Client: My target is the type-2 EIIA domain of the fructose-specific PTS component EIIABC from Mycoplasma pneumoniae. The site spans helices and neighboring strands and loops.

Target: PLLSAELFFNWTAKDFKDKTSFLKQACRVLQDKNCIKEEQIALTALKEREAQITTGIMSKLALPHMQSATVLKPFVAVFKVNNVDWQSLDNQPVKLIFLIGVPKDQGNLHLEFISQFSKLMLQDEFANKVPNIRSFNGLINLIDSF

Starting minibinder: GKLTKKEKKEHRKNRKLMSQAKYLLQEQKDAVKADGNDAYAELIADADALVKEIEDAIAENAQ

Structure prediction before any mutation:
Amino acid sequence: PLLSAELFFNWTAKDFKDKTSFLKQACRVLQDKNCIKEEQIALTALKEREAQITTGIMSKLALPHMQSATVLKPFVAVFKVNNVDWQSLDNQPVKLIFLIGVPKDQGNLHLEFISQFSKLMLQDEFANKVPNIRSFNGLINLIDSF
Amino acid sequence: GKLTKKEKKEHRKNRKLMSQAKYLLQEQKDAVKADGNDAYAELIADADALVKEIEDAIAENAQ
Repeated sequence: PLLSAELFFNWTAKDFKDKTSFLKQACRVLQDKNCIKEEQIALTALKEREAQITTGIMSKLALPHMQSATVLKPFVAVFKVNNVDWQSLDNQPVKLIFLIGVPKDQGNLHLEFISQFSKLMLQDEFANKVPNIRSFNGLINLIDSF
Repeated sequence: GKLTKKEKKEHRKNRKLMSQAKYLLQEQKDAVKADGNDAYAELIADADALVKEIEDAIAENAQ
């Protein structure tokens, strides 16, 4: 999978006004980590996708995603946050965000990750536990137990 | 009964969240399918089967 410890961020000490303020800071960090070429292009792509329908899929999870030429290599970045409003359909804020980026012509990797994640979410135990993981190792151990 | 008030509320929440996961899965499956790359036919078929599995799980939790 595309998960890596270098792209796991504990941002629970940060306060985000809204989804857009989170995405701005995330894109800046992803540019600094050489995941994307230009943070503004990534921000626009992520915002355009979110405007279609929220990517909040659990009461406390979100899966913002983009396929863009600005993405240098496929990645999943994980952000632990302190309750950010994601306009989720259940009206709950999110605590864990999986931000997914793939280059142009690699949309298959979006599908592979989302398929794997959806299979895990069918397990009630995974769905109930994953929003509360505290570390990258905690996340990987939870995934591997299924 | 077999299910408490809390358990019934949790079941309804899980069904809604499975529907959200299904939506995202269908969205990405359709995008890959639209690219028309035959190399991903098996990936698309596996995604179709997973959508069906999620639909069955949603129906089972409604009972």

Consultant: All structures and binding outcomes here are computed, not measured. Each step alters the best binder so far, the parent.

Client: What about glutamate 10 to lysine with methionine 18 to phenylalanine?

Consultant: In the binder's first helix, Glu10 grazes target Asn128 and Met18 rests on target Leu122. The pair comes out far ahead in the prediction and becomes the parent. Lys10 forms a salt bridge with target Asp124, while Phe18 stays on Leu122. Either charge pairing or the broader hydrophobic side chain could be responsible.

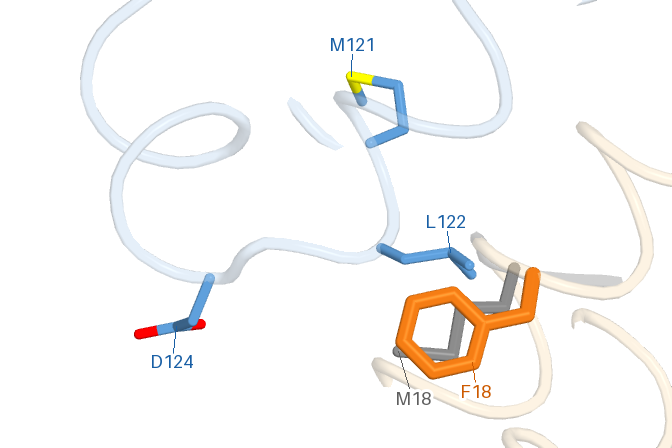
Methionine 18 to phenylalanine, old side chain gray and new orange, with target Met121, Leu122 and Asp124 in blue. The close-ups each come from a single predicted structure, whose polar contacts are dashed; some don't hold up in repeat predictions, and the text doesn't count them.

Client: And lysine 29 to leucine?

Consultant: Lys29 hardly reaches target Leu111. Predicted binding is slightly improved, and the substitution stays. Leu29 settles against Leu111, probably a better match for that nonpolar side chain.

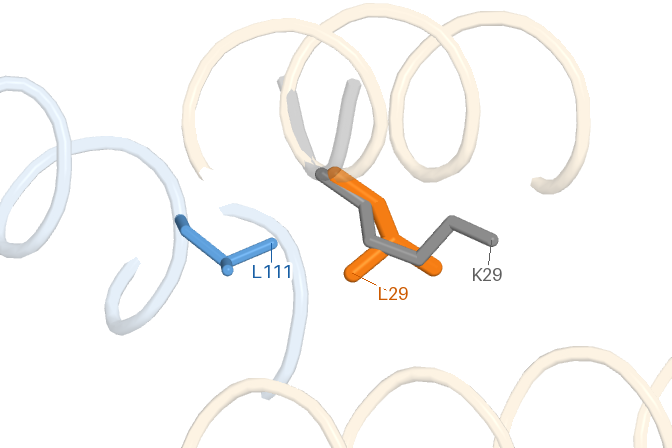
Lysine 29 to leucine, beside target Leu111.

Client: Glutamine 28 to methionine?

Consultant: Gln28 hydrogen-bonds to target His110 and the Gly107 backbone, and touches Leu111 and Ile114. The calculation disfavors the substitution, so the parent stands. Met28 adds contact with target His65 but makes neither bond; its long nonpolar chain may fit this partly polar spot poorly.

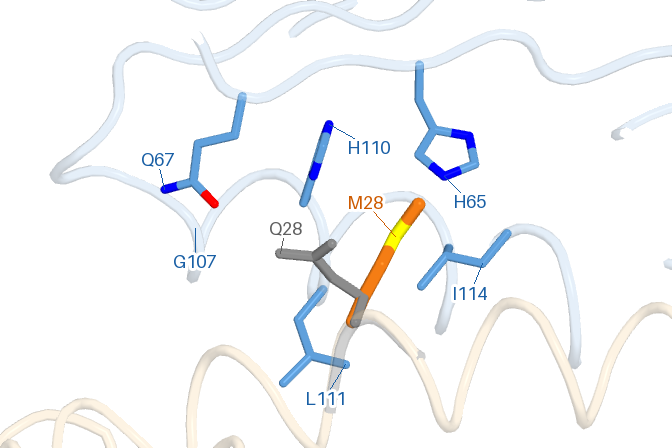
Glutamine 28 to methionine, near target His65, Gly107 and His110.

Client: Glutamine 20 to leucine?

Consultant: Gln20 lies against target Ile57 and hydrogen-bonds to the Met58 backbone. Predicted binding is greatly reduced, so glutamine stays. Leu20 touches target Gly56 and Ile57, but its side chain cannot bond to the strand's backbone, which likely explains the loss.

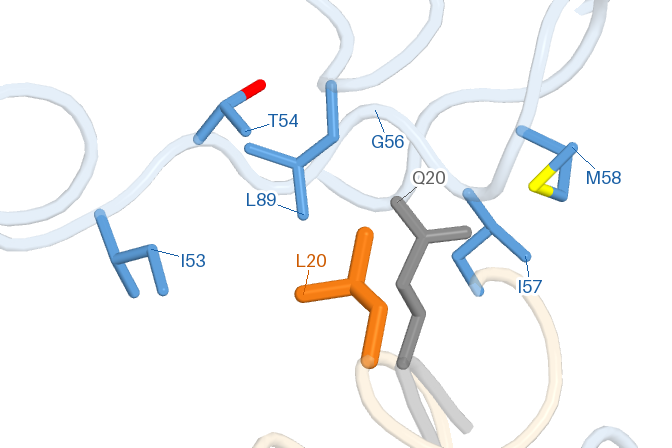
Glutamine 20 to leucine, near target Gly56, Ile57 and Met58.

Client: Lysine 16 to methionine with glutamine 28 to alanine?

Consultant: Lys16 leans on target Met58, and Gln28 bonds to target Gly107 and His110. Predicted binding is essentially unchanged, and the parent remains. Met16 keeps its contact, while Ala28 touches target His110 and Leu111 without hydrogen bonds. Those bonds seem dispensable, unless Met16 compensates.

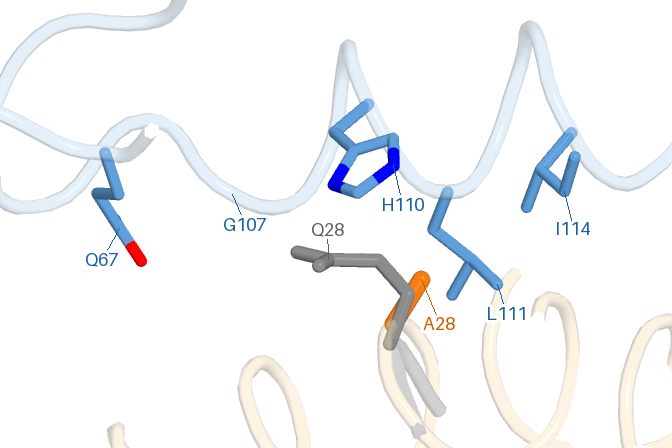
Glutamine 28 to alanine, near target Gly107, His110 and Leu111.

Client: How about tyrosine 23 to isoleucine with leucine 25 to glutamine?

Consultant: Tyr23 meets target Ile53, and Leu25 covers target Ile114 and Ser115. This pair falls far behind in the prediction and is dropped. Ile23 still meets Ile53; Gln25 hydrogen-bonds to Ser115 but leaves Ile114, and binder Lys10 loses its salt bridge. Burying a polar amide may be costly, though neither substitution is isolated.

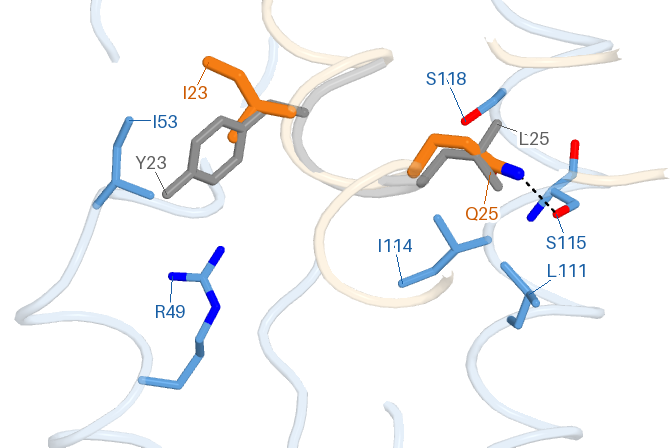
Leucine 25 to glutamine and tyrosine 23 to isoleucine, near target Ile53, Ile114 and Ser115.

Client: Phenylalanine 18 to tryptophan with leucine 50 to aspartate?

Consultant: Phe18 contacts target Leu122, while Leu50, in the binder's second helix, lies across target Ser115 and Lys119. Together they are predicted to diminish binding sharply, so neither is kept. Trp18 adds a hydrogen bond to target Met121's backbone; Asp50 bonds to Ser115 and pairs with Lys119. Stripping water from aspartate may cost more than these repay, or tryptophan may be too bulky.

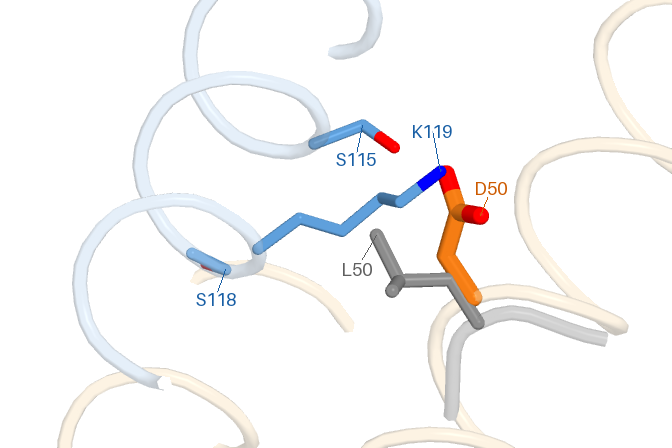
Leucine 50 to aspartate, near target Ser115, Ser118 and Lys119.

Client: Glutamine 20 to tryptophan with isoleucine 54 to phenylalanine?

Consultant: Gln20 holds the target strand at Ile57 and Met58, and Ile54 touches target Leu122. The combination is predicted to be harmful and is set aside. Trp20 shifts to target Ile53, Thr54 and Leu89, while Phe54 adds target Ser118. The missing backbone bond is again a plausible cause, though Phe54 may contribute.

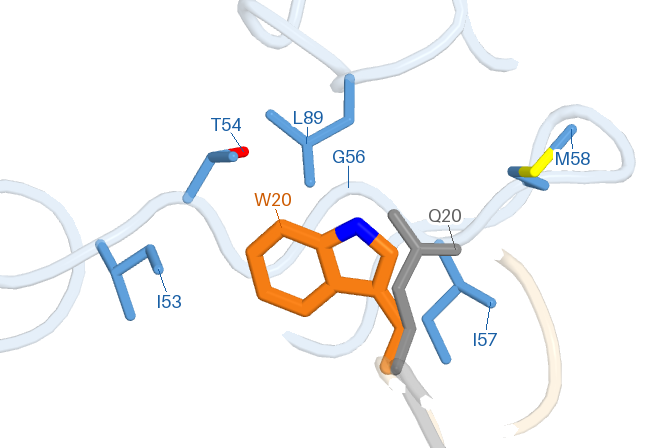
Glutamine 20 to tryptophan, near target Ile53, Thr54 and Leu89.

Client: Leucine 17 to tyrosine with isoleucine 54 to alanine?

Consultant: Leu17 nestles against target Met58 and Met121, and Ile54 against target Leu122. The calculation strongly disfavors this step, leaving the parent in place. Tyr17 adds target Ile57, Ala127 and a bond to the Met121 backbone, but Ala54 scarcely reaches Leu122. Lost hydrophobic cover or crowding by tyrosine could explain it.

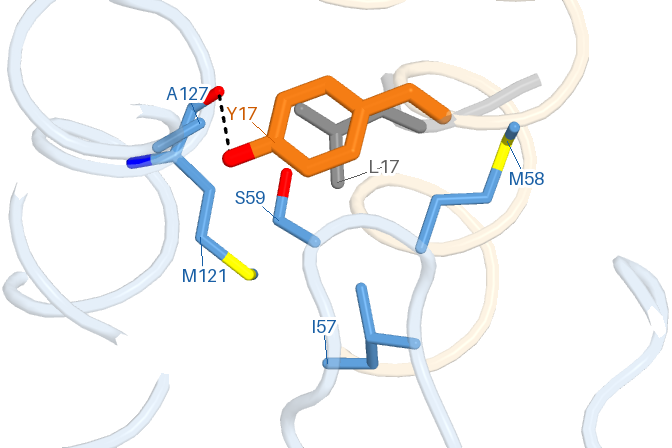
Leucine 17 to tyrosine, near target Met58, Met121 and Ala127.

Client: Glutamine 28 to alanine with tyrosine 40 to asparagine?

Consultant: Gln28 bonds to target Gly107 and His110; Tyr40, in the binder's loop, rests on and bonds to target Asn108. The pair is predicted to be harmless, without gain, and is not adopted. Ala28 again lacks its bonds, and Asn40 only brushes Asn108, suggesting these polar contacts add little.

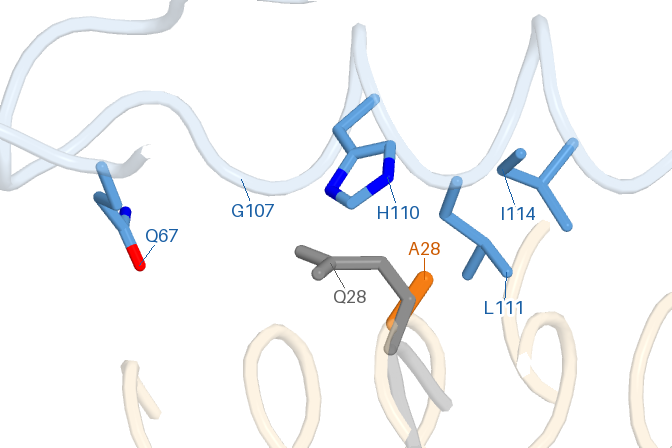
Glutamine 28 to alanine, beside target His110, Leu111 and Ile114.

Client: What about alanine 21 to leucine with alanine 31 to asparagine?

Consultant: Ala21 touches target Ser118, while Ala31 has no consistent partner. This design comes out slightly ahead in the prediction and becomes the parent. Leu21 extends to target Phe117 and Met121, and Asn31 hydrogen-bonds to target Gln67. Fuller packing, the new bond or both may help.

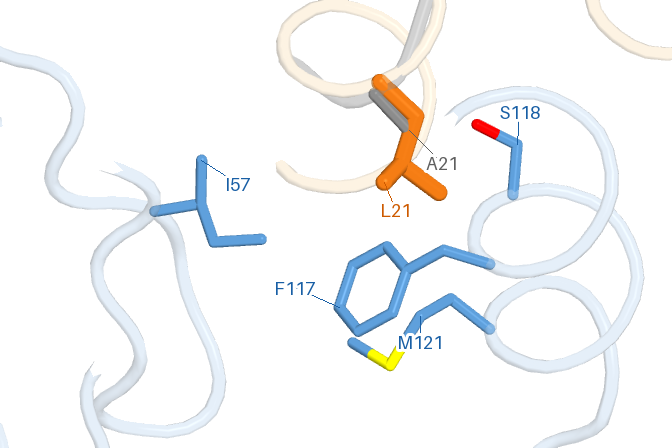
Alanine 21 to leucine, near target Phe117, Ser118 and Met121.

Client: Asparagine 14 to aspartate with glutamate 53 to arginine?

Consultant: Asn14 skims target Asp124, and Glu53 lies on target Leu122. Predicted binding is about unchanged, so the parent stays. Asp14 puts like charges close together, and Arg53 keeps the Leu122 contact. Water may screen these charges, or their effects may cancel.

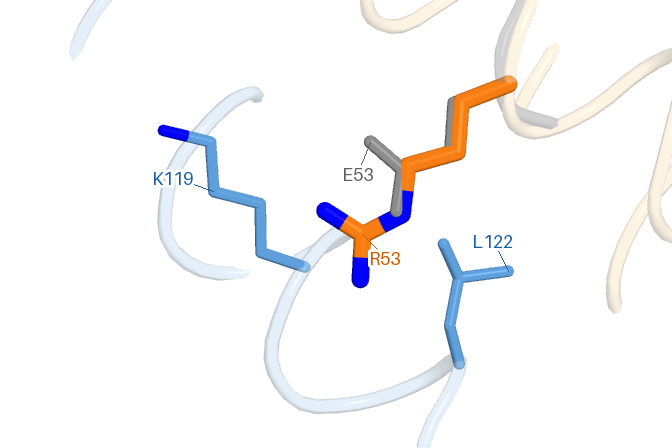
Glutamate 53 to arginine, near target Lys119 and Leu122.

Client: Leucine 21 to valine?

Consultant: Leu21 contacts target Phe117, Ser118 and Met121. Valine comes out roughly level in the prediction, and leucine is retained. Val21 gives up only Phe117, so reaching that ring appears unnecessary.

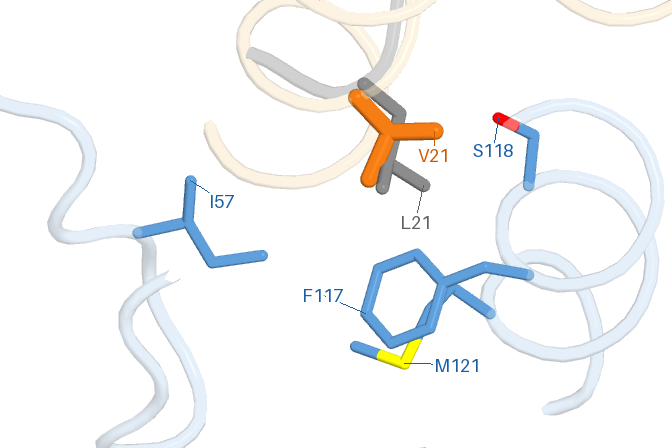
Leucine 21 to valine, near target Phe117, Ser118 and Met121.

Client: Leucine 50 to tyrosine?

Consultant: Leu50 spans target Ser115 and Lys119. Predicted binding is slightly reduced, so leucine stays. Tyr50 bonds to the target backbone at Ser118 and Lys119 and reaches Leu122, which binder Glu53 and Ile54 no longer touch. The ring may displace useful packing.

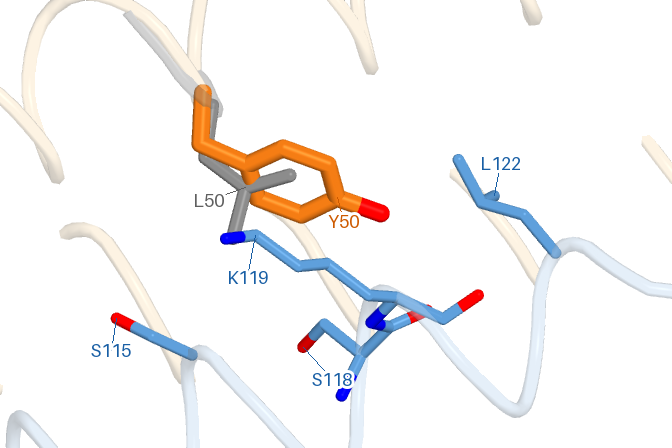
Leucine 50 to tyrosine, near target Ser118, Lys119 and Leu122.

Client: Leucine 17 to methionine?

Consultant: In this parent, Leu17 touches target Ile57, Met58 and Met121. The substitution is predicted to be about neutral and is not carried forward. Met17 trades Ile57 for target Ala127, apparently serving the two methionines about as well.

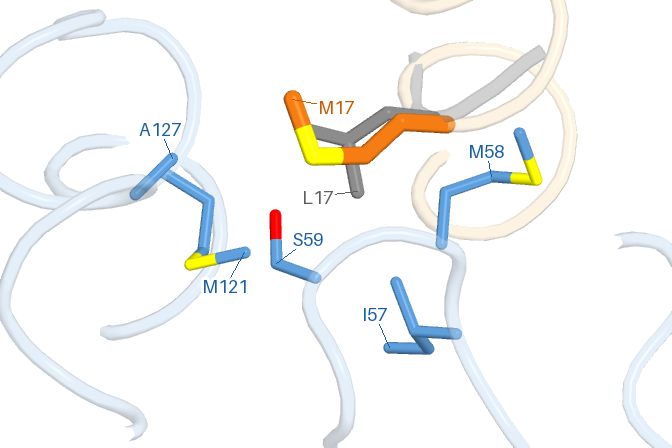
Leucine 17 to methionine, near target Met58, Met121 and Ala127.

Client: Alanine 47 to methionine with leucine 50 to asparagine?

Consultant: Ala47 sits against target Leu111, and Leu50 against target Ser115 and Lys119. The pair is predicted to be very harmful and is discarded. Met47 adds contact with Ser115; Asn50 hydrogen-bonds to it but loses leucine's packing. As with aspartate, a short polar residue may serve poorly here, although Met47 could also crowd the interface.

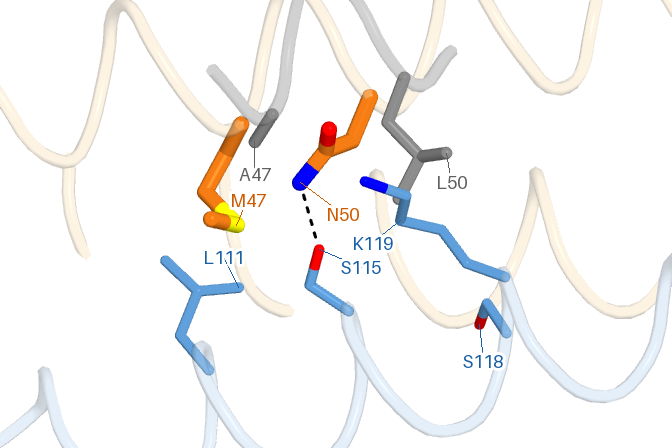
Leucine 50 to asparagine and alanine 47 to methionine, near target Leu111, Ser115 and Lys119.

Client: Which variant ranks highest overall?

Consultant: The one carrying Lys10, Phe18, Leu21, Leu29 and Asn31, far ahead of the start in the prediction: GKLTKKEKKKHRKNRKLFSQLKYLLQEQLDNVKADGNDAYAELIADADALVKEIEDAIAENAQ

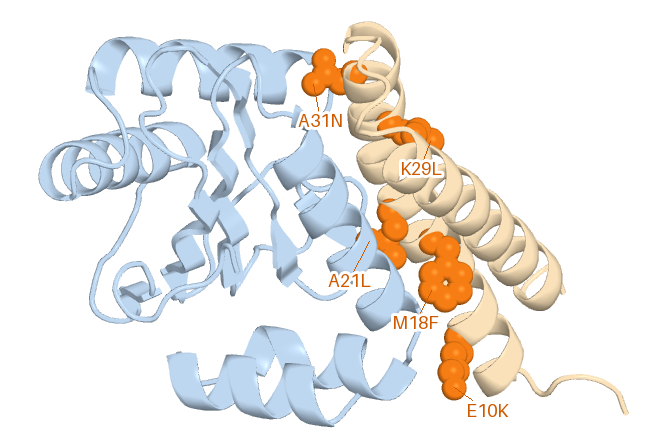
The final complex, target pale blue and binder pale orange, with side chains that differ from the start as orange spheres.

Client: So what does this target want from a binder?

Consultant: The predictions favor a mostly hydrophobic face: leucine or methionine at binder position 17 and leucine or valine at 21 against target Met121, Phe18 and Ile54 on target Leu122, Leu25 and Leu50 over target Ser115, and Leu29 on target Leu111. Several of these preferences rest on paired substitutions, as does that for binder Lys10 opposite target Asp124.

Among polar binder residues, Gln20 has the clearest support, bonding to the target's Met58 backbone, whereas position 28 appears to tolerate alanine but not methionine. The predictions favor avoiding nonpolar replacements at 20 and, more tentatively, small or mid-sized polar residues at 25 and 50, even when they add hydrogen bonds.